The target is SunS, an SPBc2 prophage-derived glycosyltransferase from Pseudomonadota, possibly represented here by a single domain. Its binding site is a mostly helical surface of aromatic and aliphatic side chains interspersed with charged ones.

Target sequence: MDKLPISCFIIAKNEADRIARTIRSVRPWVDEIVVVDSESTDDTVRVAASEGCRVITQRWLGFGGQKRFAEDQCRNDWVLNLDADEVVTPALRREIVSLFAHVAPRFVAYGMPIELVYPNTSRPRRWARDHWYVRLYDRRIVRFRDSIVHDLVVTDGHPVGILRAPAYHYSFRSYEDLKRKLAERMQLSAKHATSTSPKLLARMAIEFPVNFFKYYIGRRHFMGGRNGLRYSWVQADYRLLKIFHMWRNRSSKSPAEADSNADGQGSVEGQADTNGAAVSPAAEMPLYG

Starting binder: GPLEDLLEQFSNFIRAGLDFPPEAEAALSRGDEEGAERAFDKLERAHDRLNQAYDDFDESLAQ

Predicted starting complex, target first:
Amino acid sequence: MDKLPISCFIIAKNEADRIARTIRSVRPWVDEIVVVDSESTDDTVRVAASEGCRVITQRWLGFGGQKRFAEDQCRNDWVLNLDADEVVTPALRREIVSLFAHVAPRFVAYGMPIELVYPNTSRPRRWARDHWYVRLYDRRIVRFRDSIVHDLVVTDGHPVGILRAPAYHYSFRSYEDLKRKLAERMQLSAKHATSTSPKLLARMAIEFPVNFFKYYIGRRHFMGGRNGLRYSWVQADYRLLKIFHMWRNRSSKSPAEADSNADGQGSVEGQADTNGAAVSPAAEMPLYG
Amino acid sequence: GPLEDLLEQFSNFIRAGLDFPPEAEAALSRGDEEGAERAFDKLERAHDRLNQAYDDFDESLAQ
Repeated sequence: MDKLPISCFIIAKNEADRIARTIRSVRPWVDEIVVVDSESTDDTVRVAASEGCRVITQRWLGFGGQKRFAEDQCRNDWVLNLDADEVVTPALRREIVSLFAHVAPRFVAYGMPIELVYPNTSRPRRWARDHWYVRLYDRRIVRFRDSIVHDLVVTDGHPVGILRAPAYHYSFRSYEDLKRKLAERMQLSAKHATSTSPKLLARMAIEFPVNFFKYYIGRRHFMGGRNGLRYSWVQADYRLLKIFHMWRNRSSKSPAEADSNADGQGSVEGQADTNGAAVSPAAEMPLYG
Repeated sequence: GPLEDLLEQFSNFIRAGLDFPPEAEAALSRGDEEGAERAFDKLERAHDRLNQAYDDFDESLAQ
């Protein structure tokens, strides 16, 4: 099979243990792979270069900015974006190859499911219902937003095609790793202490069960056995502990300071969760710099 | 068993969560910060017991 006229671009920091699998999932069928290294301290650059990638080291420009920079380094008009821990499945490869078989793709942008893979497993749960992202697109027409915080492709009302097969997301190495990452995010949110509003009191009653149902039922983690139960529990627990920390911090700040933070904290985690673009795993990770 | 214990602690936690807002609001409306903290401590202890029951149940699944 001839390689498609697609540039795959990947941003990476300290992904030496995961990036090779990601690269190998696209190397046989894309024209080039561009890896933009965010000043890794492990073997990420060496591993990516040994897999045949064009590697560029670039200081952190924020999530959208870094992806915009990587996009600009590509030689093809059509680009495929992957995080360093996301793997294109054979079925997804076949779908993408079919888009280019006879004519240019029908749409200018395509979204795909990105399905969570639990630690120590090789495949996602059956009937996974996870996030969906625009990852394959013509960069002449649509682009990543140049943003420090947001890493979304701006489609400006263009119709978006749907790819049905998933990429696999190997997002965390252990549940201890997941808890640590969530705790770091909780600490950032809790520093913006809230007032004792009726909203805060009501959230304490419902935050855990609502978020548990969101993950266990809504995202179908009930199909994941022990892993699915634990993932849903950890996520719900994190949400409740964040509310507990907001309660505890209500007196450590001035009333004016606390009041200004009360309503903004709940929405930060959903910043990538917009129309057709779901929260990326990177948005659930600690921010650089 | 571990599942029955987990379901019991989940029920206790939900009740504690429903009890907290009116108890805390009543205490805060009369300026009783210590009373509001006692209300929160009850909820926090219920949460701790729930997590312990979950950990016990999760371990039972590893067998």

The binder has 63 residues and touches the target with two helices; all higher residue numbers belong to the target. Structures and binding changes alike are computed, not measured. Each mutant is compared with the best design so far, called the reference.

## Mutant 1

Problem: What do p.Phe10Leu and p.Ala24Val, in helix 1, do to binding?

Solution: Predicted affinity falls. Val24 fits more closely against Leu201 and Trp247, but Leu10 loses the phenylalanine's contact with Phe208, and Ile14 leaves Pro209. The losses probably outweigh the gain.

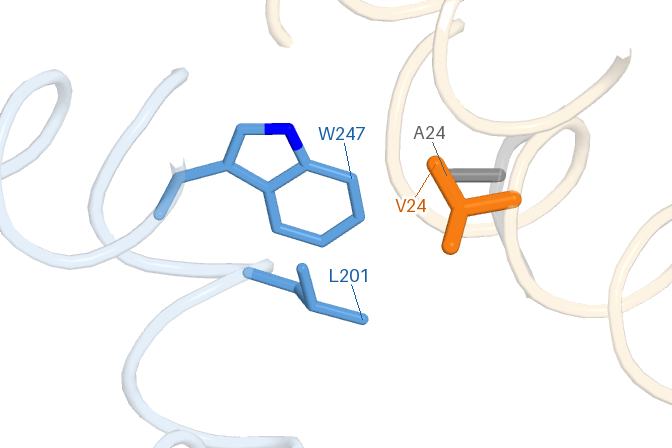
Binder p.Ala24Val beside Leu201 and Trp247, with the old side chain gray, the new one orange and target residues blue. Dashes in these pictures mark polar contacts in a single prediction; the discussion ignores those that don't recur across predictions.

## Mutant 2

Problem: How does p.Gly17Ala in helix 1 fare with p.Ala36Leu in helix 2?

Solution: The mutant ranks worse. Gly17 grazes Ala205 and Ala36 rests against Trp247 in the reference. Either larger residue might crowd its neighbor, but the mutant's placement is too uncertain to tell.

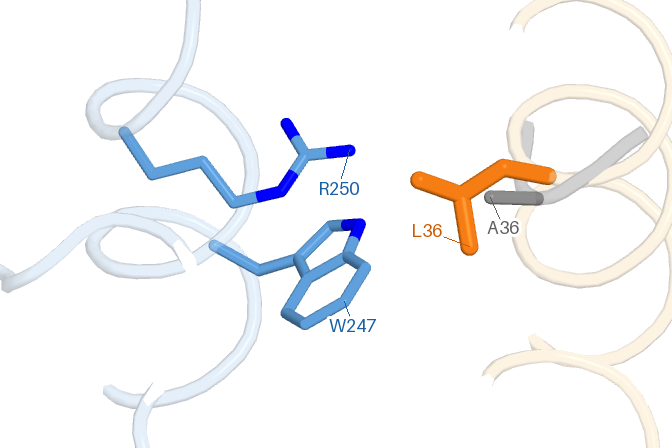
p.Ala36Leu near Trp247 and Arg250.

## Mutant 3

Problem: What follows from p.Phe40Trp and p.Glu44Tyr in helix 2?

Solution: Binding is predicted to be far worse, and no reliable complex emerges. Phe40 normally nestles among Met204, Phe244, Trp247 and Arg248, where tryptophan may be too bulky. Tyrosine also cannot reproduce Glu44's salt bridge to Arg248.

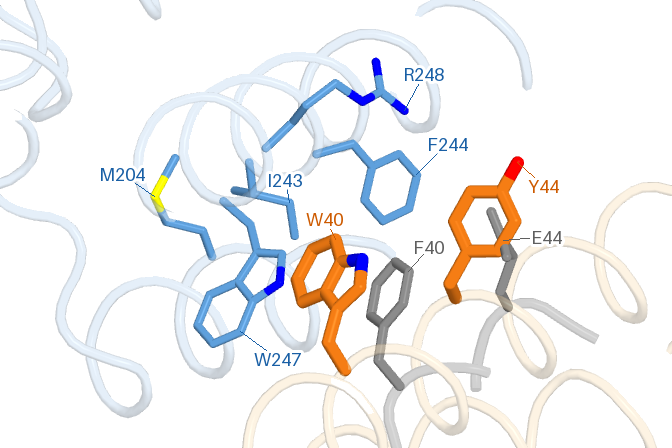
p.Phe40Trp and p.Glu44Tyr by Met204, Phe244, Trp247 and Arg248.

## Mutant 4

Problem: What if p.Phe40Trp accompanies p.Leu50Ile, also in helix 2?

Solution: Predicted affinity drops sharply, again without a dependable structure. Branching at position 50 could disturb leucine's fit against Trp233, but suspicion falls on the recurring Trp40.

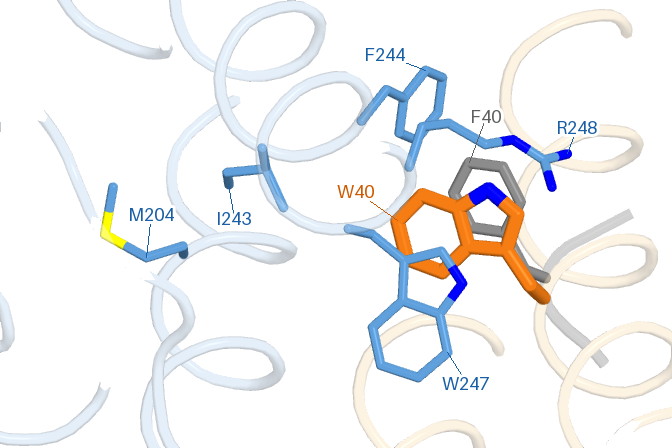
p.Phe40Trp amid Met204, Phe244, Trp247 and Arg248.

## Mutant 5

Problem: How do p.Leu18Gln in helix 1 and p.Tyr54Gln in helix 2 perform?

Solution: They are predicted to be very harmful, leaving the binder's position uncertain. Leu18 only brushes Ala205, whereas Tyr54 covers Leu229, Arg230 and Trp233, so losing that ring is the likelier cause.

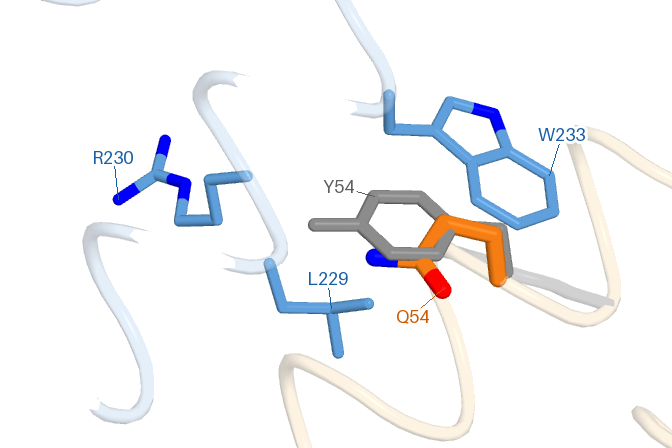
p.Tyr54Gln opposite Leu229, Arg230 and Trp233.

## Mutant 6

Problem: What is the effect of p.Glu37Asp and p.Tyr54Glu in helix 2?

Solution: The mutant ranks far worse and cannot be placed reliably. Shortening Glu37 endangers its hydrogen bond to Trp247 and salt bridge to Arg250, while glutamate at 54 presumably suits the largely nonpolar patch poorly.

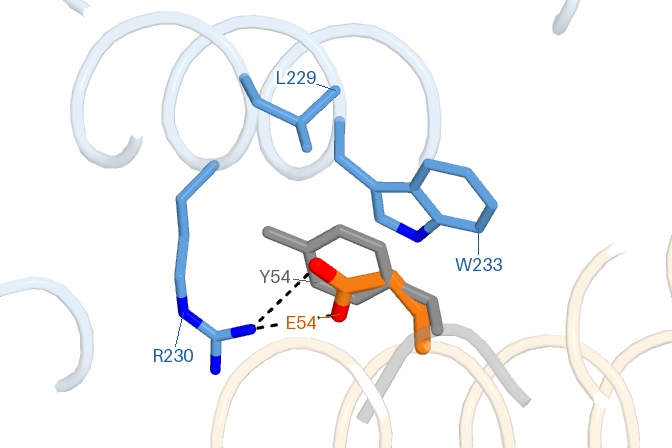
p.Tyr54Glu facing Leu229, Arg230 and Trp233.

## Mutant 7

Problem: How does binding respond to p.Phe13Tyr in helix 1 with p.Asp58Leu in helix 2?

Solution: The pair is predicted to diminish binding. Tyr13 preserves contact with Phe208 and Leu240. Leu58 touches Arg230 but forfeits aspartate's salt bridges to Arg226 and Arg230 and a backbone hydrogen bond to Arg226, the probable cost.

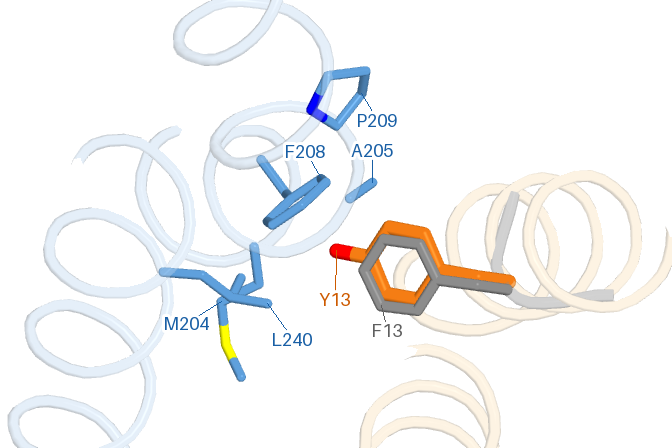
p.Phe13Tyr near Phe208 and Leu240.

## Mutant 8

Problem: What comes of p.Ile14Val in helix 1 with p.Glu44Lys in helix 2?

Solution: Predicted affinity rises, and this becomes the reference. Val14 loses steady contact with Pro209, while Lys44 trades the Arg248 salt bridge for contact with Phe244. Lysine's hydrocarbon stem may suit that ring, though the contacts do not clearly explain the gain.

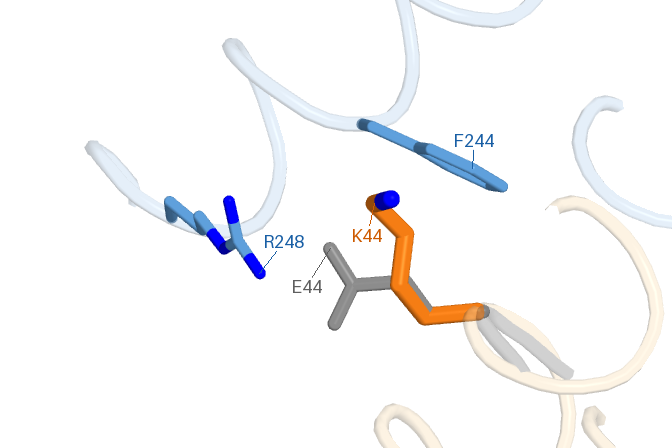
p.Glu44Lys beside Phe244 and Arg248.

## Mutant 9

Problem: How do p.Tyr54Phe and p.Phe57Tyr, in helix 2, compare with the reference?

Solution: They are predicted to boost binding, and both are kept. Position 54 still meets Leu229, Arg230 and Trp233, and 57 still meets Leu229. Both rings survive the exchange of a hydroxyl, and the unchanged partners leave the improvement unexplained.

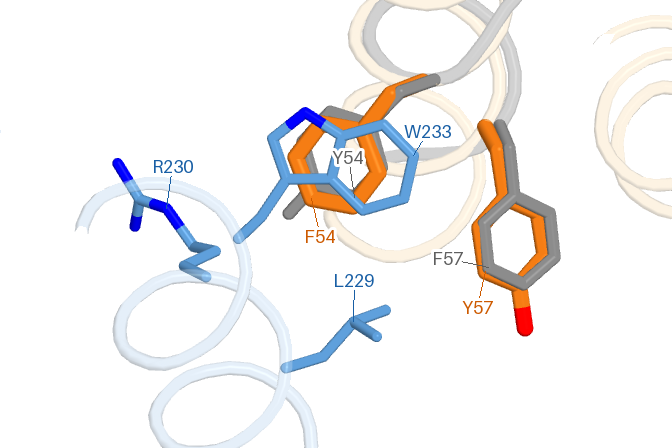
p.Tyr54Phe and p.Phe57Tyr by Leu229, Arg230 and Trp233.

## Mutant 10

Problem: What happens with p.Leu28Ile in helix 1 and p.Phe54Val in helix 2?

Solution: The mutant is predicted to bind far worse. Ile28 leaves Trp247 and merely skims Pro198. Val54 retains only Trp233, which Leu6 no longer touches. Valine seems too small to stand in for a ring.

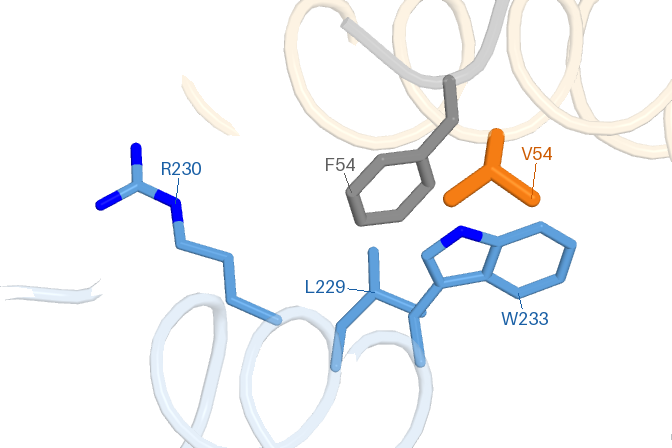
p.Phe54Val opposite Leu229, Arg230 and Trp233.

## Mutant 11

Problem: What do p.Lys44Arg and p.Asp58Arg in helix 2 bring about?

Solution: Predicted affinity declines. Arg44 gives up Phe244 and lies near Arg248, while Arg58 loses both salt bridges and sits against Arg230. Repulsion probably outweighs Leu61's new backbone hydrogen bond to Arg226.

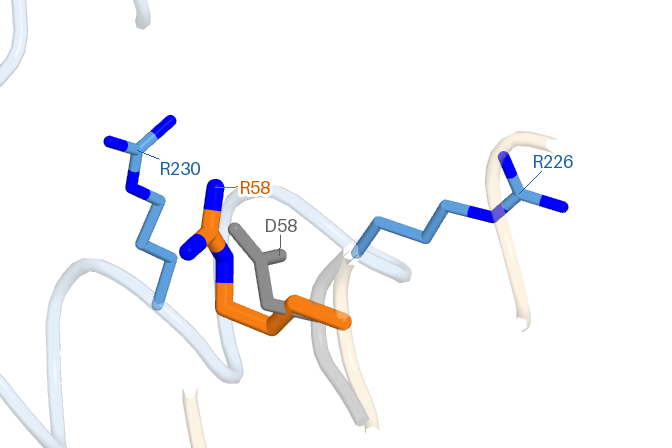
p.Asp58Arg near Arg226 and Arg230.

## Mutant 12

Problem: Where does p.Leu28Val in helix 1 with p.His47Leu in helix 2 rank?

Solution: It ranks far worse. Val28 scarcely reaches Trp247. Leu47 keeps Leu240 and Phe244 but loses Leu241 and histidine's hydrogen bond to Asp237, perhaps leaving that carboxylate short of a partner.

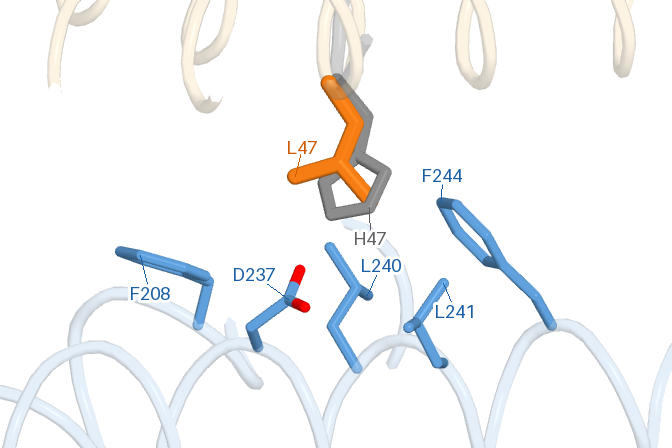
p.His47Leu among Asp237, Leu240, Leu241 and Phe244.

## Mutant 13

Problem: What results from p.Phe13His in helix 1 plus p.Ala36Ile and p.Glu37Asp in helix 2?

Solution: The trio is predicted to be helpful and enters the reference. His13 keeps Phe208 but loses Leu240, Ile36 maintains contact with Trp247, and Asp37 releases Trp247 and Arg250. Although Leu28 and His47 shed contacts, Phe10 gains Phe212 and Phe213, and Val14 reaches Pro209. Helix 1 may settle better, but no single replacement can be credited.

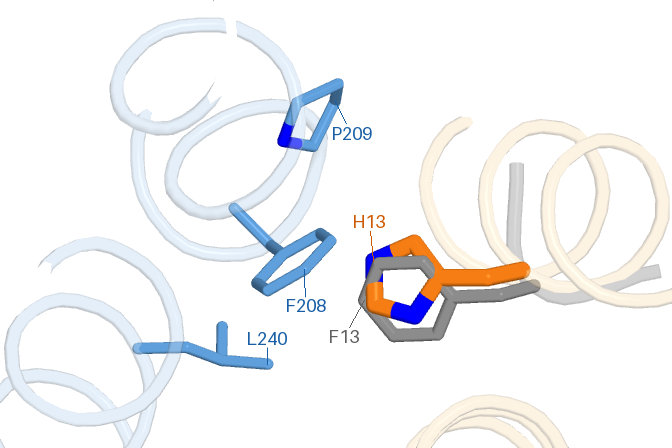
p.Phe13His near Phe208, Pro209 and Leu240.

## Mutant 14

Problem: How do p.Glu33Tyr and p.Asp58Glu in helix 2 affect binding?

Solution: They are predicted to be harmless but no improvement, so the reference stands. Tyr33 exchanges the Arg250 salt bridge for glancing contact with Ser252 and Pro255. Glu58 loses Arg226 yet still pairs with Arg230, which may suffice.

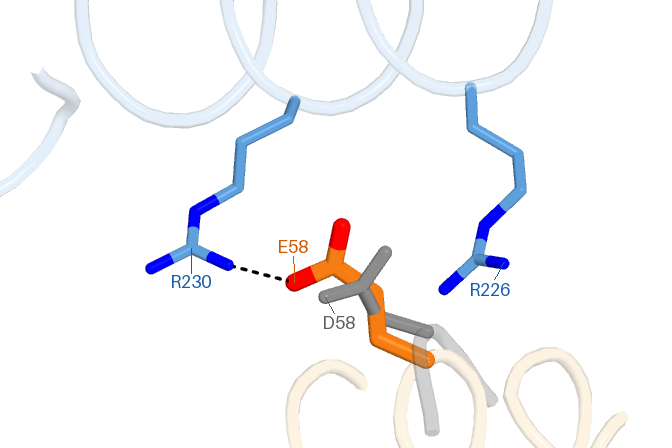
p.Asp58Glu beside Arg226 and Arg230.

## Mutant 15

Problem: What is the outcome of p.Phe40Glu and p.Phe54Tyr in helix 2?

Solution: The mutant is predicted to bind worse. Glu40 hydrogen-bonds to Trp247 and pairs with Arg248 but abandons Met204 and Phe244, while Tyr54 loses contact with Arg230. Polar bonds apparently fail to repay the lost nonpolar contact.

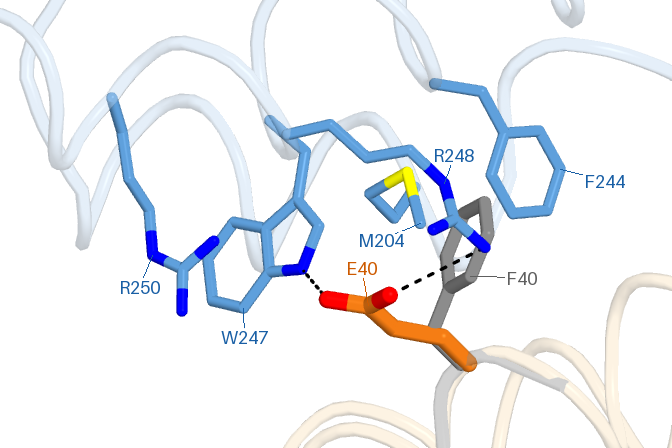
p.Phe40Glu amid Met204, Phe244, Trp247 and Arg248.

## What the target wants

The best design is mutant 13, which ranks far better than the start and has a confidently predicted interface. It carries p.Phe13His, p.Ile14Val, p.Ala36Ile, p.Glu37Asp, p.Glu44Lys, p.Tyr54Phe and p.Phe57Tyr.

Final sequence: GPLEDLLEQFSNHVRAGLDFPPEAEAALSRGDEEGIDRAFDKLKRAHDRLNQAFDDYDESLAQ

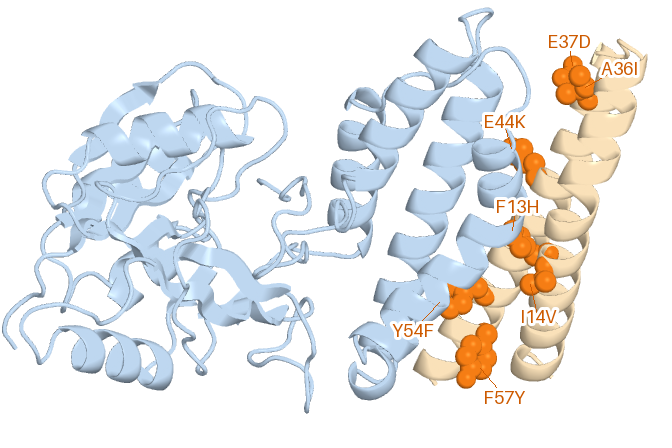
The final complex, with the target pale blue, the binder pale orange and side chains that differ from the start as orange spheres.

Because replacements come in groups, conclusions about single positions are inferences. The predictions favor three aromatic anchors on the binder: Phe10 against the target's Phe208, Phe212 and Phe213; Phe40 among Met204, Phe244 and Trp247; and a ring at 54, probably best phenylalanine, across Leu229, Arg230 and Trp233.

They also favor His47 bonding to Asp237, alongside the unvaried Asn51, and an acidic residue at 58 facing Arg230. The salt bridges from 33, 37 and 44 appear dispensable. The predictions argue against leucine at 10 or 47, tryptophan or glutamate at 40, nonaromatic residues at 54, and leucine or arginine at 58.